The target is an anti-sigma factor antagonist from the Bacteroidota/Chlorobiota group, possibly a single domain of the protein.

Target sequence: MQFSEERTGKFYVLNVSGRLDASTSSSFEEKLTSIIDSGEKNILINFKELDYISSMGLRVLLQAAKKVKVSQGSISLCEMKDNILEVFDIAGFTQVFQIYKTYNDAVA

Starting antibody Fv (heavy chain H: and light chain L:, each numbered sequentially): VH: QVQLVQSGAEVKKPGASVKVSCKASGYTFTDHAMHWVRQAPGQGLEWMGEILPLLGNTNYNEKFKSRVTMTRDTSTSTVYMELSSLRSEDTAVYYCARYDADTRDVLWGQGTTVTVSS VL: DIQMTQSPSSLSASVGDRVTITCRASQGVSSVVAWYQQKPGKAPKLLIYSASNRQTGVPSRFSGSGSGTDFTFTISSLQPEDIATYYCQQYRGLRKTFGQGTKLEIK

All structures and effects described here come from computational prediction, and no binding was measured.

The first mutant, L:Gly93Arg in CDR-L3, has a lower predicted affinity than the starting design, which serves as the template. The glycine backbone forms a hydrogen bond with target Asp89, whereas the arginine only grazes target Leu85 and Asp89. Although its charge suits an acidic partner, the long side chain probably fits poorly where the loop approaches so closely.

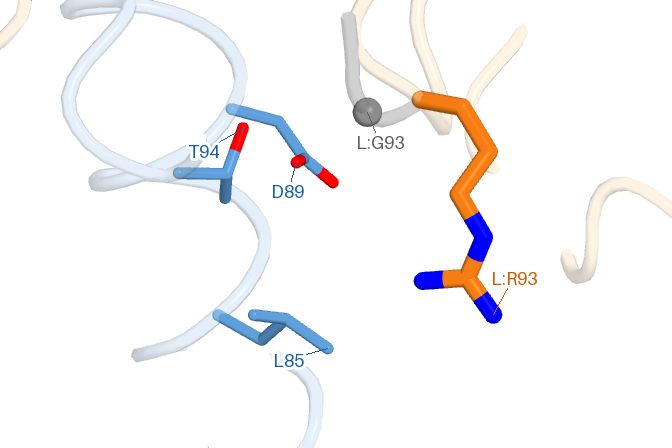
L:Gly93Arg near target Leu85, Asp89 and Thr94, with the old residue in gray, the new one in orange and target residues in blue. Here and below, any dashes link polar atoms that lie close in one sampled model; the text counts only contacts that most of the models share.

With H:His32Tyr/H:Leu54Val/H:Leu55Phe, predicted affinity falls. In CDR-H1, the tyrosine gives up the histidine's faint contact with target Ser55. In CDR-H2, the valine keeps target Leu62 and adds Lys66, while the phenylalanine leaves Leu62 to lie against Lys66, Lys69 and Val96. New contacts appear elsewhere, but H:Asp102 and H:Lys96's light-chain counterpart region shift: the hydrogen bonds from H:Asp102 and L:Lys96 to the backbones of target Ser55 and Asp89, respectively, are lost. These losses may outweigh the gains, though no single substitution can be blamed.

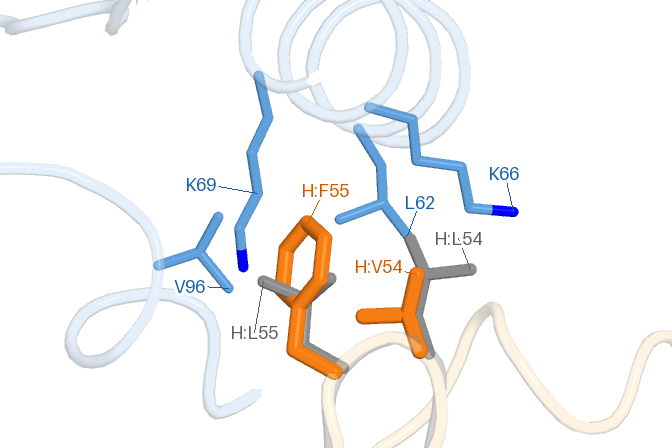
H:Leu55Phe and H:Leu54Val beside target Leu62, Lys66, Lys69 and Val96, with the old binder superposed on the new pose.

L:Arg92Tyr in CDR-L3 lowers predicted affinity. The arginine rests against target Leu85 and forms a salt bridge with Asp89. The tyrosine only brushes Asp89, and the hydrogen bond from L:Lys96 to that residue's backbone disappears. A neutral ring seems a poor replacement for a flexible cation beside this acidic helix.

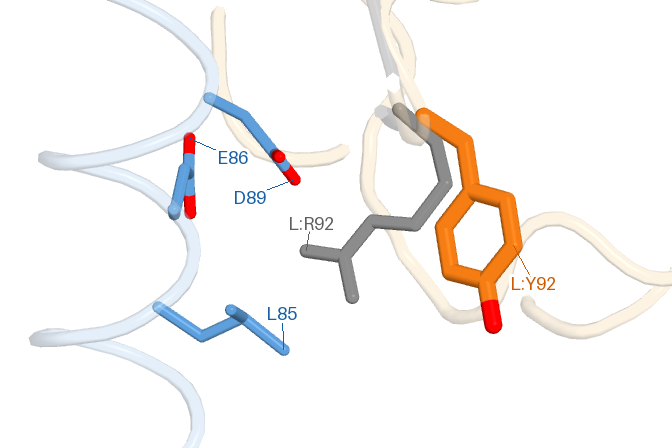
L:Arg92Tyr beside target Leu85, Glu86 and Asp89.

Predicted affinity falls for H:Ala101Met/L:Tyr91Phe/L:Gly93Arg. In CDR-H3, the methionine turns the alanine's marginal contacts into packing against target Leu58 and Ala91. In CDR-L3, the phenylalanine retains target Ile90 but lacks the hydroxyl to bond with Glu86, and the arginine again forfeits the backbone bond to Asp89. L:Gly93Arg is unfavorable alone and may account for the decline.

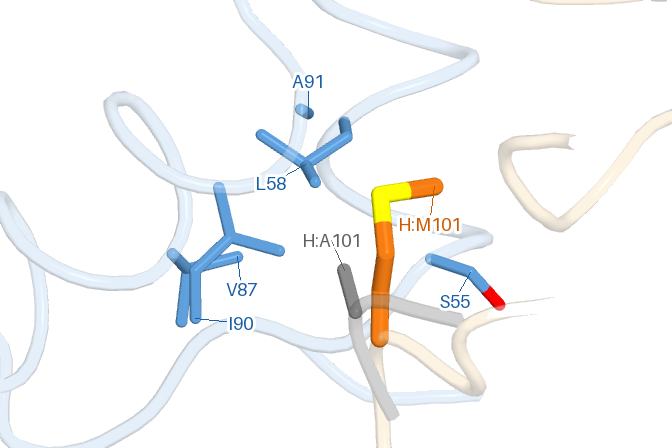
H:Ala101Met among target Ser55, Leu58, Val87, Ile90 and Ala91.

H:Thr58Pro in CDR-H2 leaves predicted affinity essentially unchanged. Both residues make only glancing contact with target Gln95, so this peripheral position appears to tolerate a more rigid backbone without profiting from it. The template stays the same.

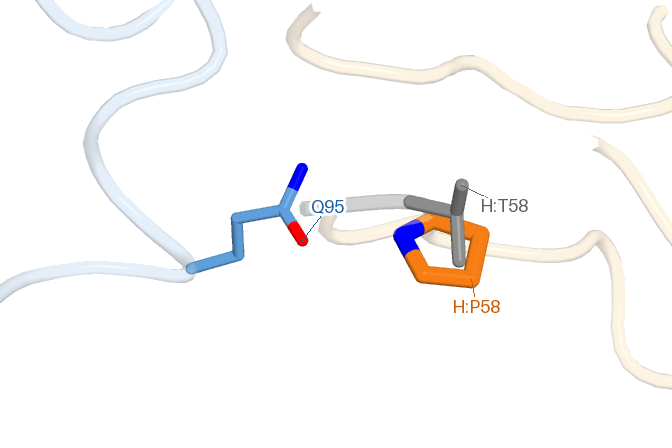
H:Thr58Pro next to target Gln95.

For L:Tyr91Arg, predicted affinity holds about level, and the tyrosine is retained. The arginine still lies against target Ile90, but the tyrosine's hydrogen bond and packing with Glu86 are lost, as is the bond from L:Gly93 to Asp89. The contacts do not explain this tolerance, although positive charge near the acidic residues could compensate.

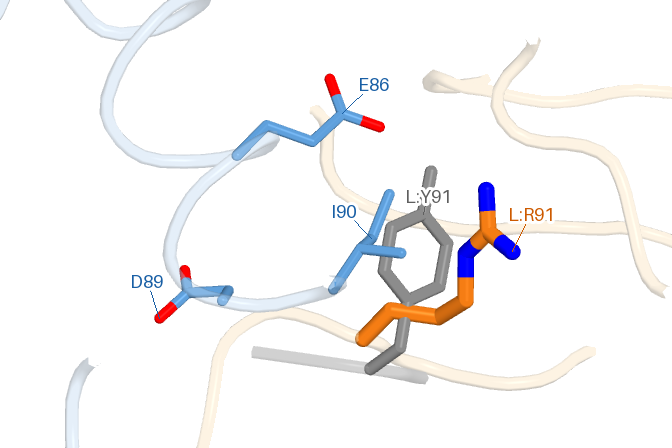
L:Tyr91Arg near target Glu86, Asp89 and Ile90.

H:Thr30Lys/H:Ala101Met/L:Leu94Ser has about the same predicted affinity as the template and is not carried forward. Neither threonine nor lysine at the CDR-H1 position engages the target consistently. The methionine packs against target Leu58, Ala91 and Phe93, and CDR-H2 gains contacts with Arg59, Leu62 and Gln95. In CDR-L3, however, the serine gives up the leucine's packing on target Gln95 and merely skims Thr94. Gains and losses may cancel.

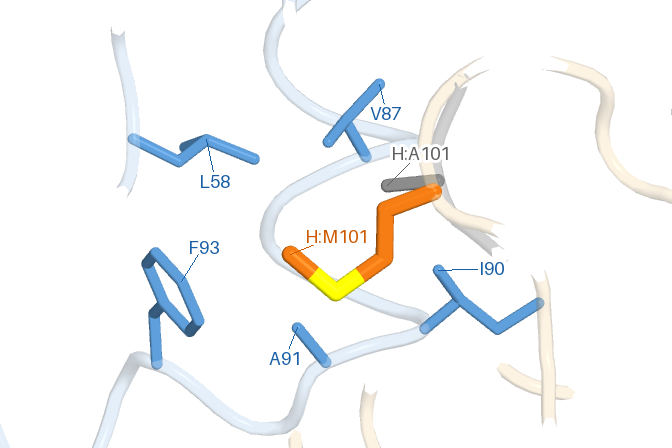
H:Ala101Met among target Leu58, Val87, Ile90, Ala91 and Phe93.

Little change in predicted affinity follows H:Asn59Thr in CDR-H2. The asparagine hardly reaches target Gln95, whereas the threonine forms a hydrogen bond with it, as does H:Glu50 in this mutant. Such bonds may only replace those the glutamine would make with water. The substitution is not kept.

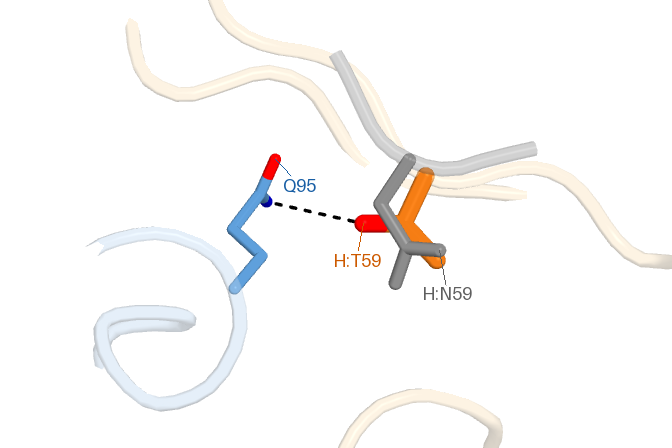
H:Asn59Thr next to target Gln95.

With H:Leu52Val in CDR-H2, predicted affinity rises, and the mutant becomes the template. The leucine contacts target Gly92, Phe93 and Gln95, while the valine exchanges Gly92 for Val96. H:Leu54 also gains packing against target Lys66, and H:Asn59 against Gln95. The shorter, branched side chain probably lets the whole loop sit more snugly on this largely nonpolar patch.

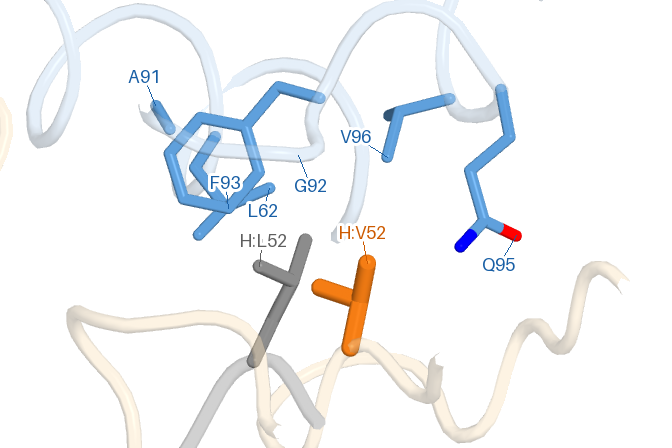
H:Leu52Val with target Leu62, Ala91, Gly92, Phe93, Gln95 and Val96.

Predicted affinity falls sharply for H:Leu55Phe/H:Asp100Gly/L:Ser50Met. The phenylalanine adds target Ala65 to the leucine's contacts with Lys66 and Val96, but H:Leu54 loses Gln63 and Lys66, and H:Asn59 loses Gln95. The CDR-H3 glycine, like the aspartate, scarcely reaches target Ile90. In CDR-L2, the methionine replaces a hydrogen bond to target Glu86 with packing. New contacts with target Ser54 and Asp82 do not make up the deficit. The ring may displace CDR-H2 and the glycine may loosen CDR-H3, but their effects cannot be separated.

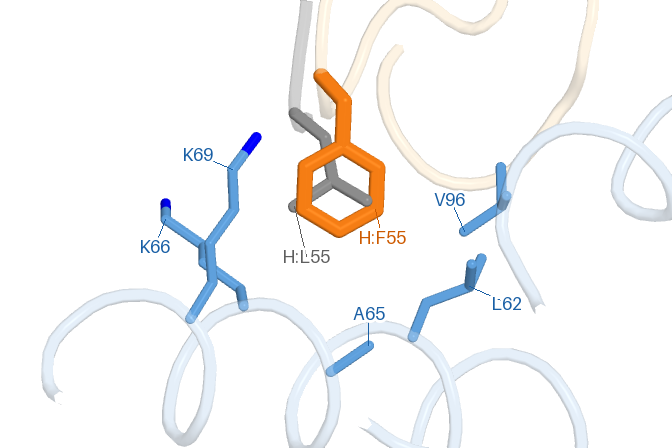
H:Leu55Phe near target Leu62, Ala65, Lys66, Lys69 and Val96.

H:Asp100Leu in CDR-H3 reduces predicted affinity. The aspartate's slight contact with target Ile90 vanishes, while H:Asp102 gains packing on Ser54. These small shifts do not explain the decline. Since both replacements of the aspartate occur in poorer mutants, it may help to shape the loop.

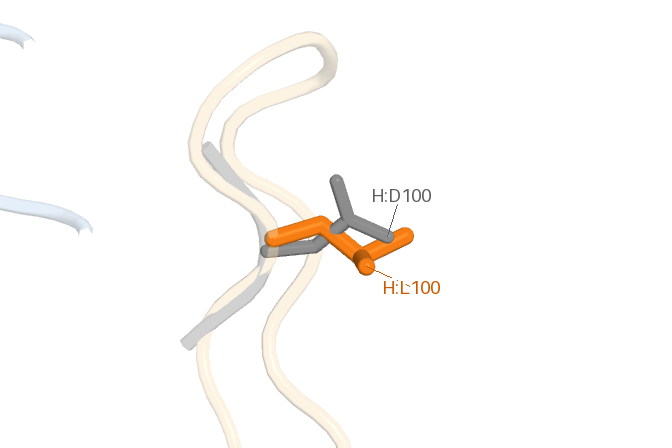
H:Asp100Leu, with no target residue close enough to be drawn.

The CDR-H2 mutant H:Leu54Met roughly matches the template in predicted affinity. The methionine keeps target Leu62 and Gln63 but not Lys66, and L:Leu94 loses its packing on Thr94. Either aliphatic side chain appears adequate against this helix, and the leucine stays.

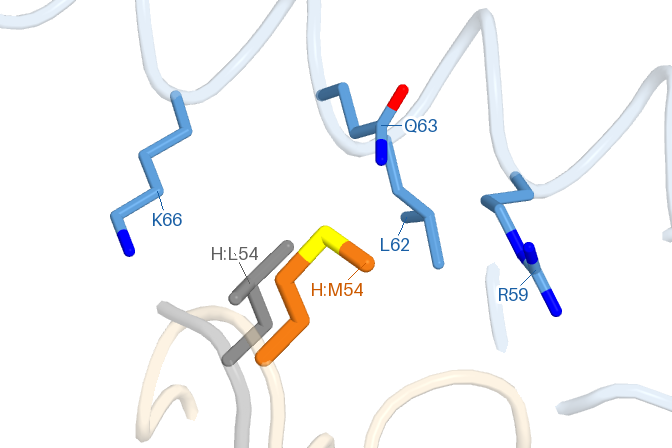
H:Leu54Met beside target Arg59, Leu62, Gln63 and Lys66.

Predicted affinity hardly moves with L:Arg92Lys, which is not adopted. The lysine loses the packing on target Leu85 and the salt bridge to Asp89, which it now only grazes. Tyrosine loses the same contacts and is unfavorable, so a positive charge here may matter more than the particular salt bridge.

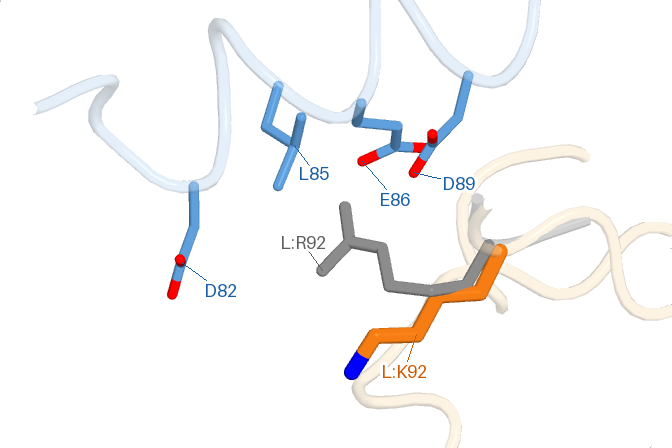
L:Arg92Lys near target Asp82, Leu85, Glu86 and Asp89.

L:Val32Arg in CDR-L1 raises predicted affinity and gives the new template. The valine scarcely reaches target Glu86 and Asp89. The arginine packs against both and forms salt bridges with Asp82 and Asp89, while L:Arg92 gives up its own bridge to Asp89. A long cation at this position appears well placed to span the acidic face of the helix.

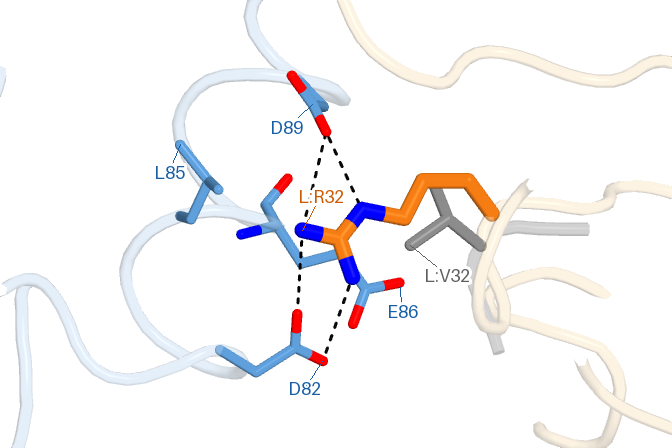
L:Val32Arg with target Asp82, Leu85, Glu86 and Asp89.

For H:His32Tyr/H:Ala101Val/L:Gln55Pro, predicted affinity rises, and all three substitutions are kept. The CDR-H3 valine packs against target Ser55, Leu58, Val87 and Ala91, filling a mostly hydrophobic recess that the alanine only skims. The tyrosine lightly touches target Ser55 and Phe93, and neighboring H:Ala33 now rests on Phe93. Neither glutamine nor proline at the CDR-L2 position makes steady contact, and L:Ser50 trades its hydrogen bond to target Glu86 for packing. The valine is the most plausible contributor, but it is not tested alone.

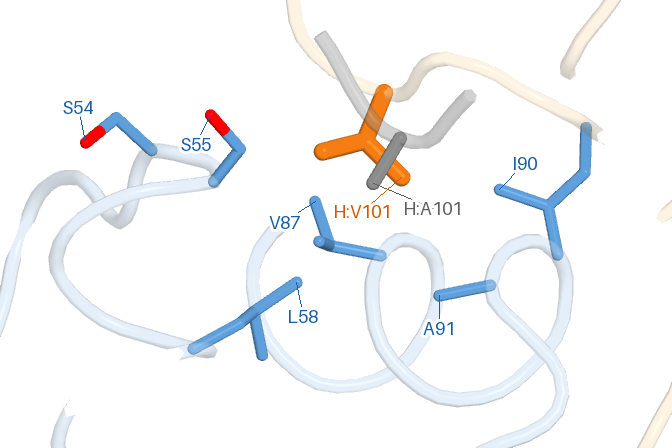
H:Ala101Val among target Ser54, Ser55, Leu58, Val87, Ile90 and Ala91.

The best design overall is H:His32Tyr/H:Leu52Val/H:Ala101Val/L:Val32Arg/L:Gln55Pro. Its predicted affinity is far above that of the starting design, and its interface is modelled with confidence.

Final sequence: VH: QVQLVQSGAEVKKPGASVKVSCKASGYTFTDYAMHWVRQAPGQGLEWMGEIVPLLGNTNYNEKFKSRVTMTRDTSTSTVYMELSSLRSEDTAVYYCARYDVDTRDVLWGQGTTVTVSS VL: DIQMTQSPSSLSASVGDRVTITCRASQGVSSRVAWYQQKPGKAPKLLIYSASNRPTGVPSRFSGSGSGTDFTFTISSLQPEDIATYYCQQYRGLRKTFGQGTKLEIK

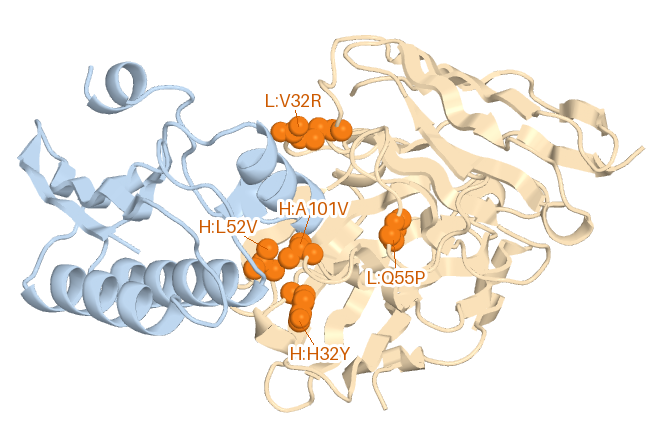
The final complex, with the target in pale blue, the binder in pale orange and side chains that differ from the start as orange spheres.

The predictions favor a binder that meets the target's acidic helix with positive charge and its nonpolar patches with compact aliphatic side chains. Target Asp82, Glu86 and Asp89 are served by L:Arg32 and H:Arg104, with a cation retained at L:92 and hydrogen bonds from L:Tyr91, L:Gly93 and L:Lys96. Valine suits H:52, against target Phe93, Gln95 and Val96, and probably H:101, against Leu58, Val87 and Ala91. Aliphatic residues at H:54 and H:55 cover the surface around target Leu62 and Lys66, H:Tyr99 covers Ile90, and H:Asp102 bonds to Ser55.

The models disfavor arginine at L:93, tyrosine at L:92 and replacement of H:Asp100. Phenylalanine at H:55 is also suspect, although it appears only in combinations. Additional hydrogen bonds to target Gln95 bring no predicted benefit by themselves.